# Side-chain swaps in a minibinder against a bacterial DUF4258 domain-containing protein

Target sequence: MTINDIQSKIKSKQYSFSDHAVKRMIKRAIYRHEVEDAINQGEIIEEYPDDKYSPSCLIYGKTSKGRDLHVQVSVPPTTVIITAYEPDPKEWLNCKIRR

Starting binder, 89 residues: GSSNLKLPDEVPDPAKDKDKVEDALNKVGKFSVKPDEKEGAVYVTALDPSIKRVFVEAEYDEKTGELTLTLYRQDNEEVAKVKLTLDKN

Folding the sequences together gives this model.
Amino acid sequence: MTINDIQSKIKSKQYSFSDHAVKRMIKRAIYRHEVEDAINQGEIIEEYPDDKYSPSCLIYGKTSKGRDLHVQVSVPPTTVIITAYEPDPKEWLNCKIRR
Amino acid sequence: GSSNLKLPDEVPDPAKDKDKVEDALNKVGKFSVKPDEKEGAVYVTALDPSIKRVFVEAEYDEKTGELTLTLYRQDNEEVAKVKLTLDKN
Repeated sequence: MTINDIQSKIKSKQYSFSDHAVKRMIKRAIYRHEVEDAINQGEIIEEYPDDKYSPSCLIYGKTSKGRDLHVQVSVPPTTVIITAYEPDPKEWLNCKIRR
Repeated sequence: GSSNLKLPDEVPDPAKDKDKVEDALNKVGKFSVKPDEKEGAVYVTALDPSIKRVFVEAEYDEKTGELTLTLYRQDNEEVAKVKLTLDKN
């Protein structure tokens, strides 16, 4: 899985949001366009090939207004946004490295 | 569950404008809107039984005072768009 493959799905709208992601986005005031911005400008910082439901990865990116987001994306057989959040600096160094 | 709408920070008086948002969404006739909390959020429930979850995004144009509400399904299909003008005065 490459970032370009995921970005292609995002740009063509061939993806969906899980129920979990929607609930988290609402609570955290994270908007659909912000998730898209972060992925389109982002990079994969962790991979979870053994994820329970399907392989997934964690993407770090910035929104157009400079907001730092982490977005977890499940890829095969469909691209699904699993969750989104602002990385906590107590848990992440420079938004990319787990402390 | 229902989606909550949070108005953009640029909206000048979200408490006063919440009622206008609810009225606009209710006029679409495809959705049931009810306030849930004091934080400027509204729940939107689709009346079409084929649509399980809808979430609403709001965009505000500070120059015109126009608020655009776009309703999406979780698969990114746009199911409604509503525009209203908020008082800038």

The site on this DUF4258 domain-containing protein comprises helical residues Asp19, Val22, Met25, Ile26, Arg32 and His33, and loop residues Lys13, Tyr15, Ser16, Phe17, Ser18, Ala29 and Tyr31. All structures, and all gains, losses and neutral effects, are computed rather than measured.

Each trial modifies the template, meaning the best design so far, and is compared with it. Swaps carry forward only when a variant becomes the new template.

## Trial 1: E57D

The E57D variant is predicted to be a roughly equivalent binder. Binder Glu57, on a strand, lies against target Tyr31 and Arg32 and hydrogen-bonds to the Arg32 backbone. Aspartate keeps the charge on a shorter side chain, but the variant cannot be placed reliably, so its contacts are unknown.

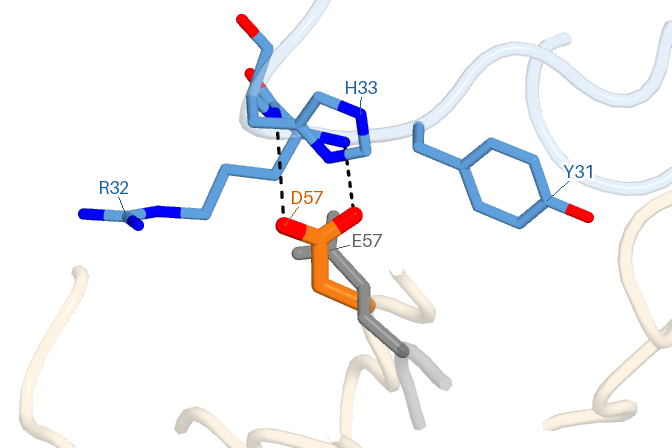
E57D beside target Tyr31, Arg32 and His33, with the old side chain gray, the new one orange and target residues blue. In every panel, a dashed line is a polar contact in that particular model; the description keeps to bonds found in a majority of the models.

## Trial 2: K6E

If the binder takes on K6E, its engagement with the target is expected to be preserved. Binder loop residue Lys6 contacts target Ala29 and makes a backbone hydrogen bond to Tyr31. Such a bond could survive a charge reversal, although the variant's pose is too uncertain to confirm this.

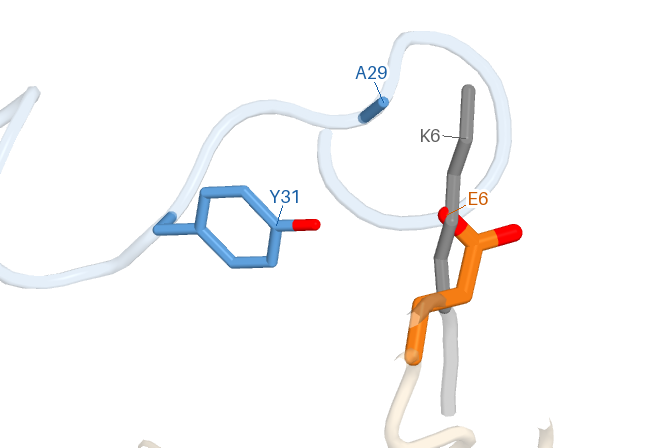
K6E near target Ala29 and Tyr31.

## Trial 3: A41R and D75N

With A41R and D75N, the binder is predicted to bind more readily, and it becomes the template. On a binder strand, Ala41 has no steady contact, whereas Arg41 reaches target Ala29. Binder loop position 75 only grazes target Lys13, Tyr15 and Ser16 in either form. Binder Asn4 gains a hydrogen bond to the target Ile26 backbone. Neither swap can be credited alone.

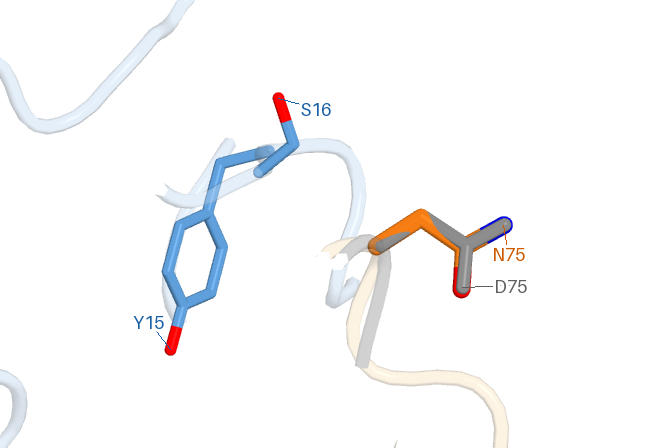
D75N beside target Tyr15 and Ser16.

## Trial 4: R41I

If R41I is applied, predicted binding stays about flat. Binder Arg41 rests on target Ala29, while isoleucine only brushes Tyr31, and binder Phe55 loses contact with target Val22. The arginine's contact thus appears dispensable, though the template retains Arg41.

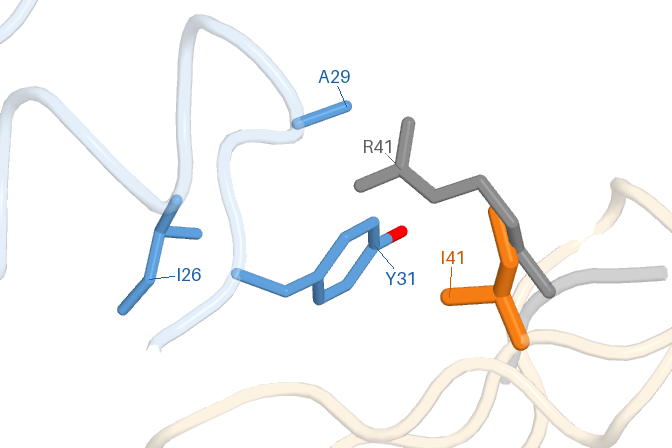
R41I with target Ile26, Ala29 and Tyr31.

## Trial 5: R41S and N76D

Following R41S and N76D, predicted binding is sharply reduced. In the template, binder Arg41 meets target Ala29, and binder loop residue Asn76 hydrogen-bonds to target Tyr15, its backbone and Arg32. The variant has no dependable pose. Aspartate lacks the amide's hydrogen-bond donor, a plausible cause, but the serine may contribute.

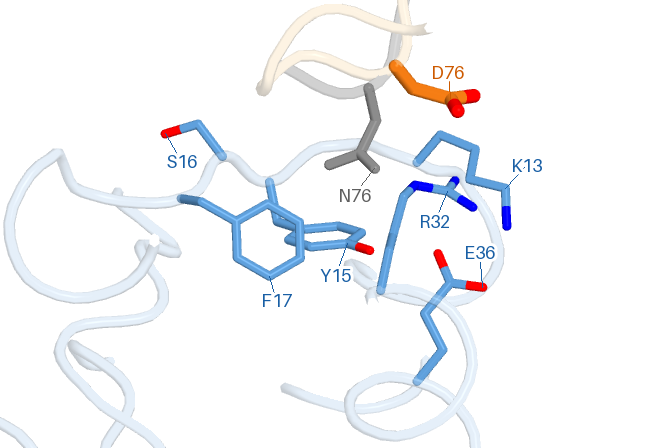
N76D, laid onto the earlier design's pose, among target Tyr15, Phe17, Arg32 and Glu36.

## Trial 6: D9V

Following D9V, the modelled complex is more stable, and the variant becomes the template. On the binder's first strand, Asp9 skims target Lys65, whereas Val9 skims target Tyr31. Binder Leu5, Leu7 and Pro8 now settle against target Ile26, while binder Asn4 loses its hydrogen bond and Lys6 its packing with target Tyr31. The benefit may be indirect, through better burial of Ile26.

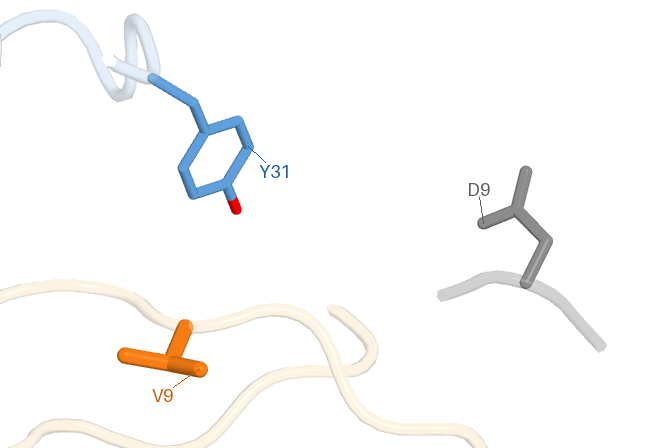
D9V near target Tyr31, with the old binder laid onto the new pose.

## Trial 7: E57W

The E57W variant is predicted to be a severely impaired binder. In this template, binder Glu57 forms a salt bridge with target Arg32 and hydrogen-bonds to the Arg32 and His33 backbone. No trustworthy pose emerges with tryptophan, whose bulky, uncharged ring probably cannot replace a carboxylate there.

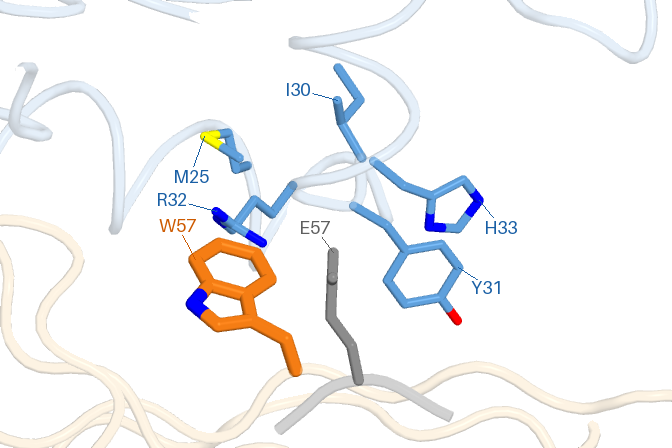
E57W with target Met25, Tyr31, Arg32 and His33.

## Trial 8: E57D

If the current template takes on E57D, its engagement is expected to stay much the same. Binder Asp57 keeps the glutamate's salt bridge and backbone bonds and adds a hydrogen bond to target His33. Other contacts rearrange around target Ala29 and Tyr31. The carboxylate seems to matter more than the chain length, and Glu57 stays.

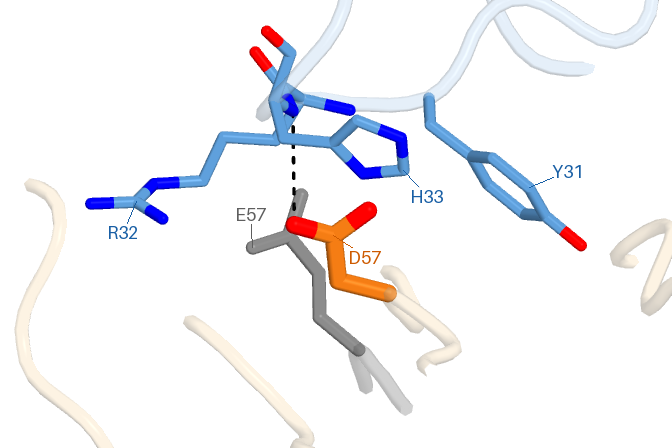
E57D against target Tyr31, Arg32 and His33.

## Trial 9: N75L

With N75L, the binder is predicted to bind far less readily. Binder Asn75 has only marginal contact with target Lys13, Tyr15 and Ser16, and the leucine variant's placement is uncertain. The contacts do not explain the loss, though leucine might distort the loop holding binder Gln74 and Asn76.

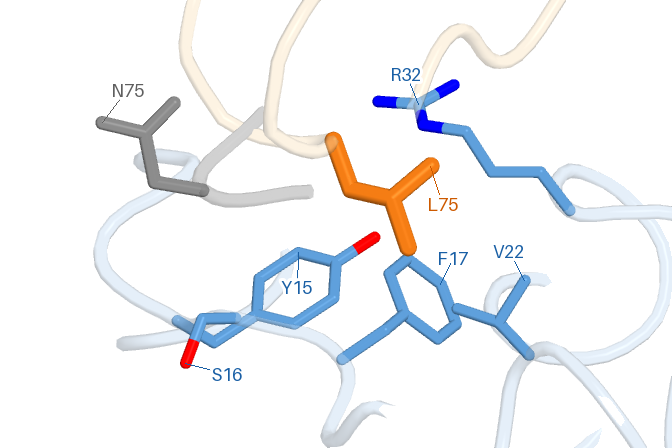
N75L, laid onto the earlier design's pose, near target Tyr15, Ser16 and Phe17.

## Trial 10: Y72Q and N76M

If Y72Q and N76M are applied, predicted binding goes down. Binder strand position 72 exchanges packing against target Arg32 for a hydrogen bond to it. Binder Met76 touches target Lys13, Tyr15, Phe17 and Arg32 but makes none of the asparagine's hydrogen bonds. Binder Pro8 also leaves target Ile26, and binder Glu57 leaves target His33. The new packing may not repay these losses, but the swaps' effects cannot be separated.

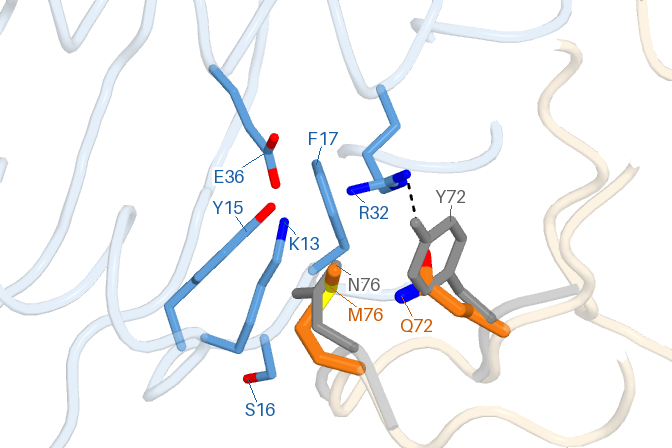
Y72Q and N76M with target Lys13, Tyr15, Phe17 and Arg32.

## Trial 11: F55E

Following F55E, computed binding is greatly reduced. Binder Phe55 extends from a strand onto target Phe17, Val22, Met25 and Arg32. The variant cannot be positioned with confidence, but replacing an aromatic ring with a charge on this mostly nonpolar patch is probably costly.

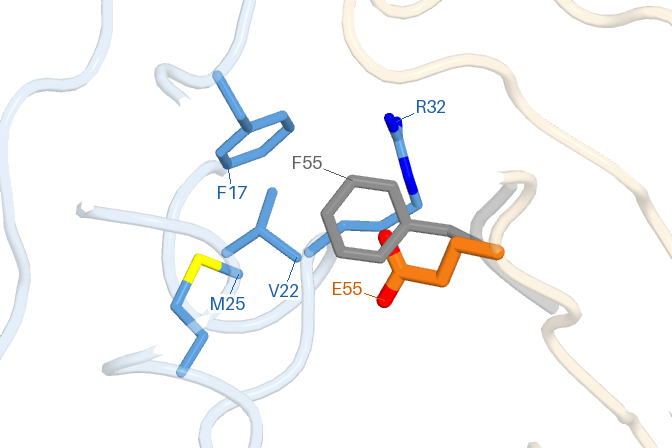
F55E facing target Phe17, Val22, Met25 and Arg32.

## Trial 12: V9I

Following V9I, the modelled complex is less stable. Binder Val9 lightly touches target Tyr31, whereas Ile9 has no lasting contact, and binder Pro8 comes away from target Ile26. One extra carbon may unsettle this strand, suggesting that fit matters beyond hydrophobicity.

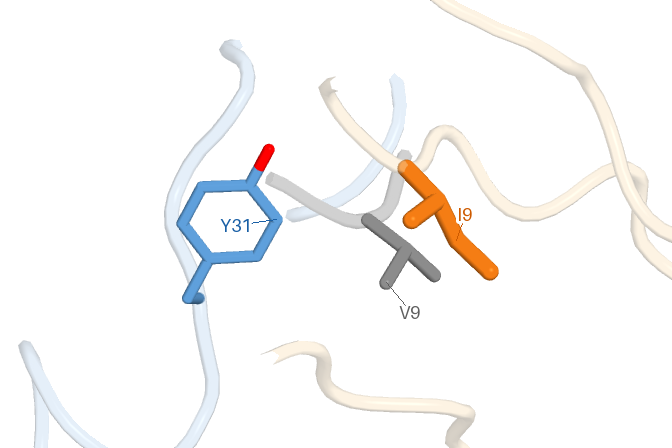
V9I near target Tyr31.

## Trial 13: R53V

The R53V variant is predicted to be a much improved binder and becomes the template. Binder loop residue Arg53 gives up its salt bridge with target Asp19, and valine makes no steady contact itself. However, binder Val54 now meets target Val22, binder Pro8 reaches target Ala29, and binder Tyr72 hydrogen-bonds to target Arg32. Binder Glu10 loses its packing with target Tyr31, and binder Asn76 its bond to the target Tyr15 backbone.

Removing a long, charged side chain may let its neighbors seat better. Relief of repulsion is also possible, since Arg53 lies near target Lys23 in the starting design.

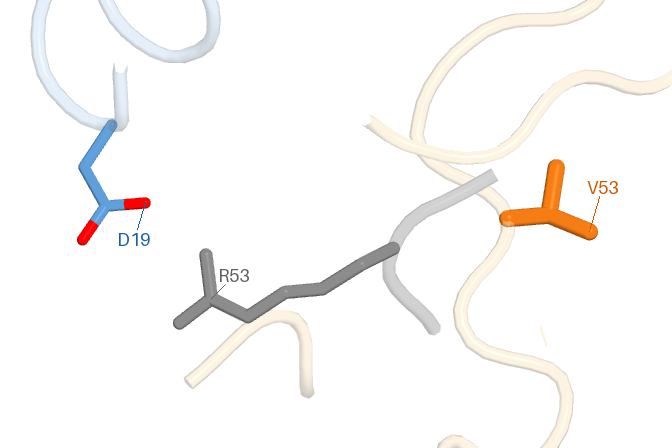
R53V near target Asp19.

## Trial 14: V54F

If the binder takes on V54F, its engagement is expected to be impaired. Both side chains at this strand position rest on target Val22, so the ring finds no new partner. Binder Pro8 loses target Ala29 while binder Glu10 regains target Tyr31, suggesting that the added bulk shifts the binder.

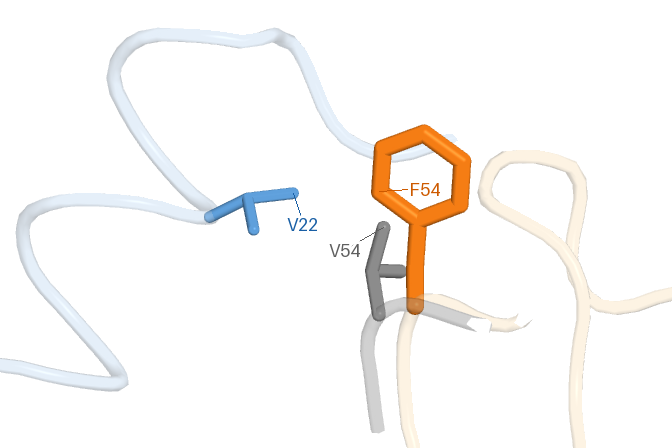
V54F against target Val22.

## Trial 15: R41A and Q74T

With R41A and Q74T, the binder is predicted to bind less readily. Binder position 41 is peripheral before and after. In the binder loop, Thr74 keeps the backbone-to-backbone bond with target Phe17 but loses the glutamine's hydrogen bonds to Asp19 and the Phe17 backbone, and its packing with Phe17 and Val22. Binder Pro8 also leaves target Ala29. Threonine's shorter reach is the likelier cause, although it is not tested alone.

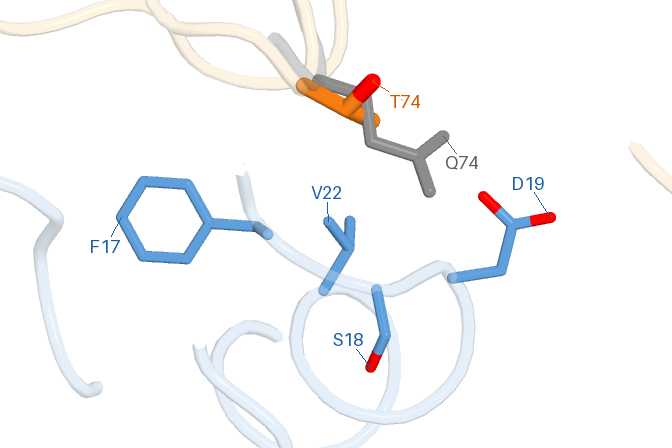
Q74T beside target Phe17, Ser18, Asp19 and Val22.

## Trial 16: K6Y and Y72I

If K6Y and Y72I are applied, predicted binding goes up, and both enter the template. Binder position 6 only brushes target Ile26 either way. Binder Ile72 still lies against target Arg32, without the tyrosine's hydrogen bond. Binder Phe55 trades target Arg32 for Ile26, and binder Asn76 bonds to the backbone of target Tyr15 instead of its side chain. Better nonpolar packing may explain the gain, which belongs to the pair.

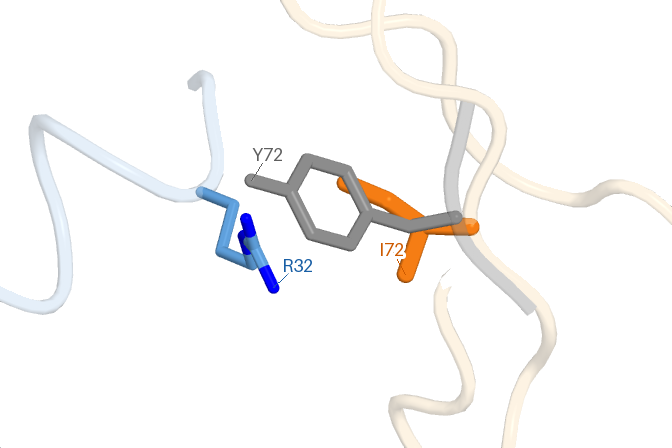
Y72I against target Arg32.

## Trial 17: P8L and R41F

Following P8L and R41F, predicted binding is strongly reduced. Binder Pro8 spans target Ile26, Ala29 and Tyr31, whereas Leu8 keeps only Ala29. Binder Phe41 contacts that alanine more fully than arginine does, and binder Glu10 gains a backbone hydrogen bond to target Tyr31. Losing the proline's fit may outweigh these additions, though the phenylalanine could also be harmful.

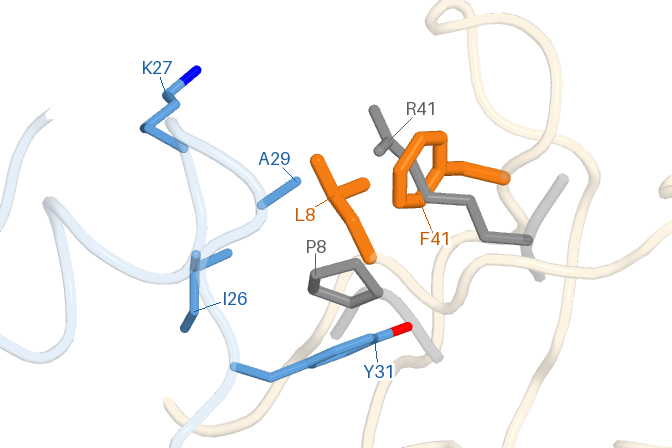
P8L and R41F with target Ile26, Lys27, Ala29 and Tyr31.

## Trial 18: L5W and P8Y

Following L5W and P8Y, the modelled complex is far less stable. Binder Trp5 keeps the leucine's contact with target Ile26, but binder Tyr8 hardly reaches target Ile26 and Tyr31 and misses Ala29. Binder Asn76 also loses its bond to the target Tyr15 backbone. This again suggests a need for compact, rigid proline, although neither trial isolates it.

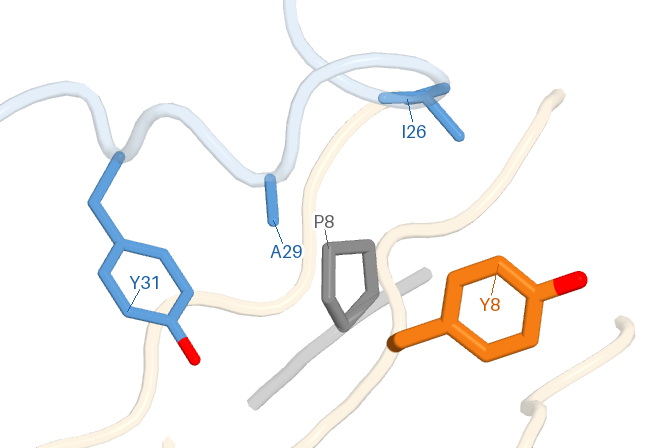
P8Y near target Ile26, Ala29 and Tyr31.

## The design with K6Y, D9V, A41R, R53V, Y72I and D75N

The best design overall is the template from trial 16. It is predicted to bind far better than the starting binder, and its interface is modelled with confidence.

Final sequence: GSSNLYLPVEVPDPAKDKDKVEDALNKVGKFSVKPDEKEGRVYVTALDPSIKVVFVEAEYDEKTGELTLTLIRQNNEEVAKVKLTLDKN

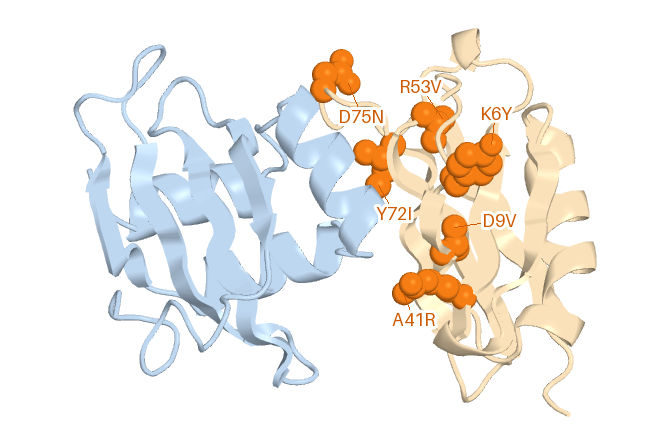
The whole final complex, with the target pale blue, the binder pale orange and side chains that differ from the start as orange spheres.

## What this target wants from a binder

The predictions favor nonpolar cover for target Phe17, Val22, Met25 and Ile26. On the binder, aromatic Phe55 spans this patch, small Val54 rests on Val22, and Leu5, Leu7 and Pro8 gather around Ile26.

They also favor specific polar partners around the patch. Binder position 57 takes either acidic residue, facing target Arg32 and His33, and binder Glu78 adds a salt bridge to Arg32. The amides of binder Gln74 and Asn76 hydrogen-bond to the target backbone at Phe17 and Tyr15, and to Asp19 and Arg32. Nonpolar Ile72, adopted together with Tyr6, packs against that same target arginine.

At the binder's margins, the predictions favor valine at positions 9 and 53 and asparagine over leucine at 75, despite little direct contact. A salt bridge from position 53 is not worth keeping. They disfavor an acid at 55, extra bulk at 9, 54 or 57, and, on the evidence of paired swaps only, replacing Pro8, Gln74 or Asn76.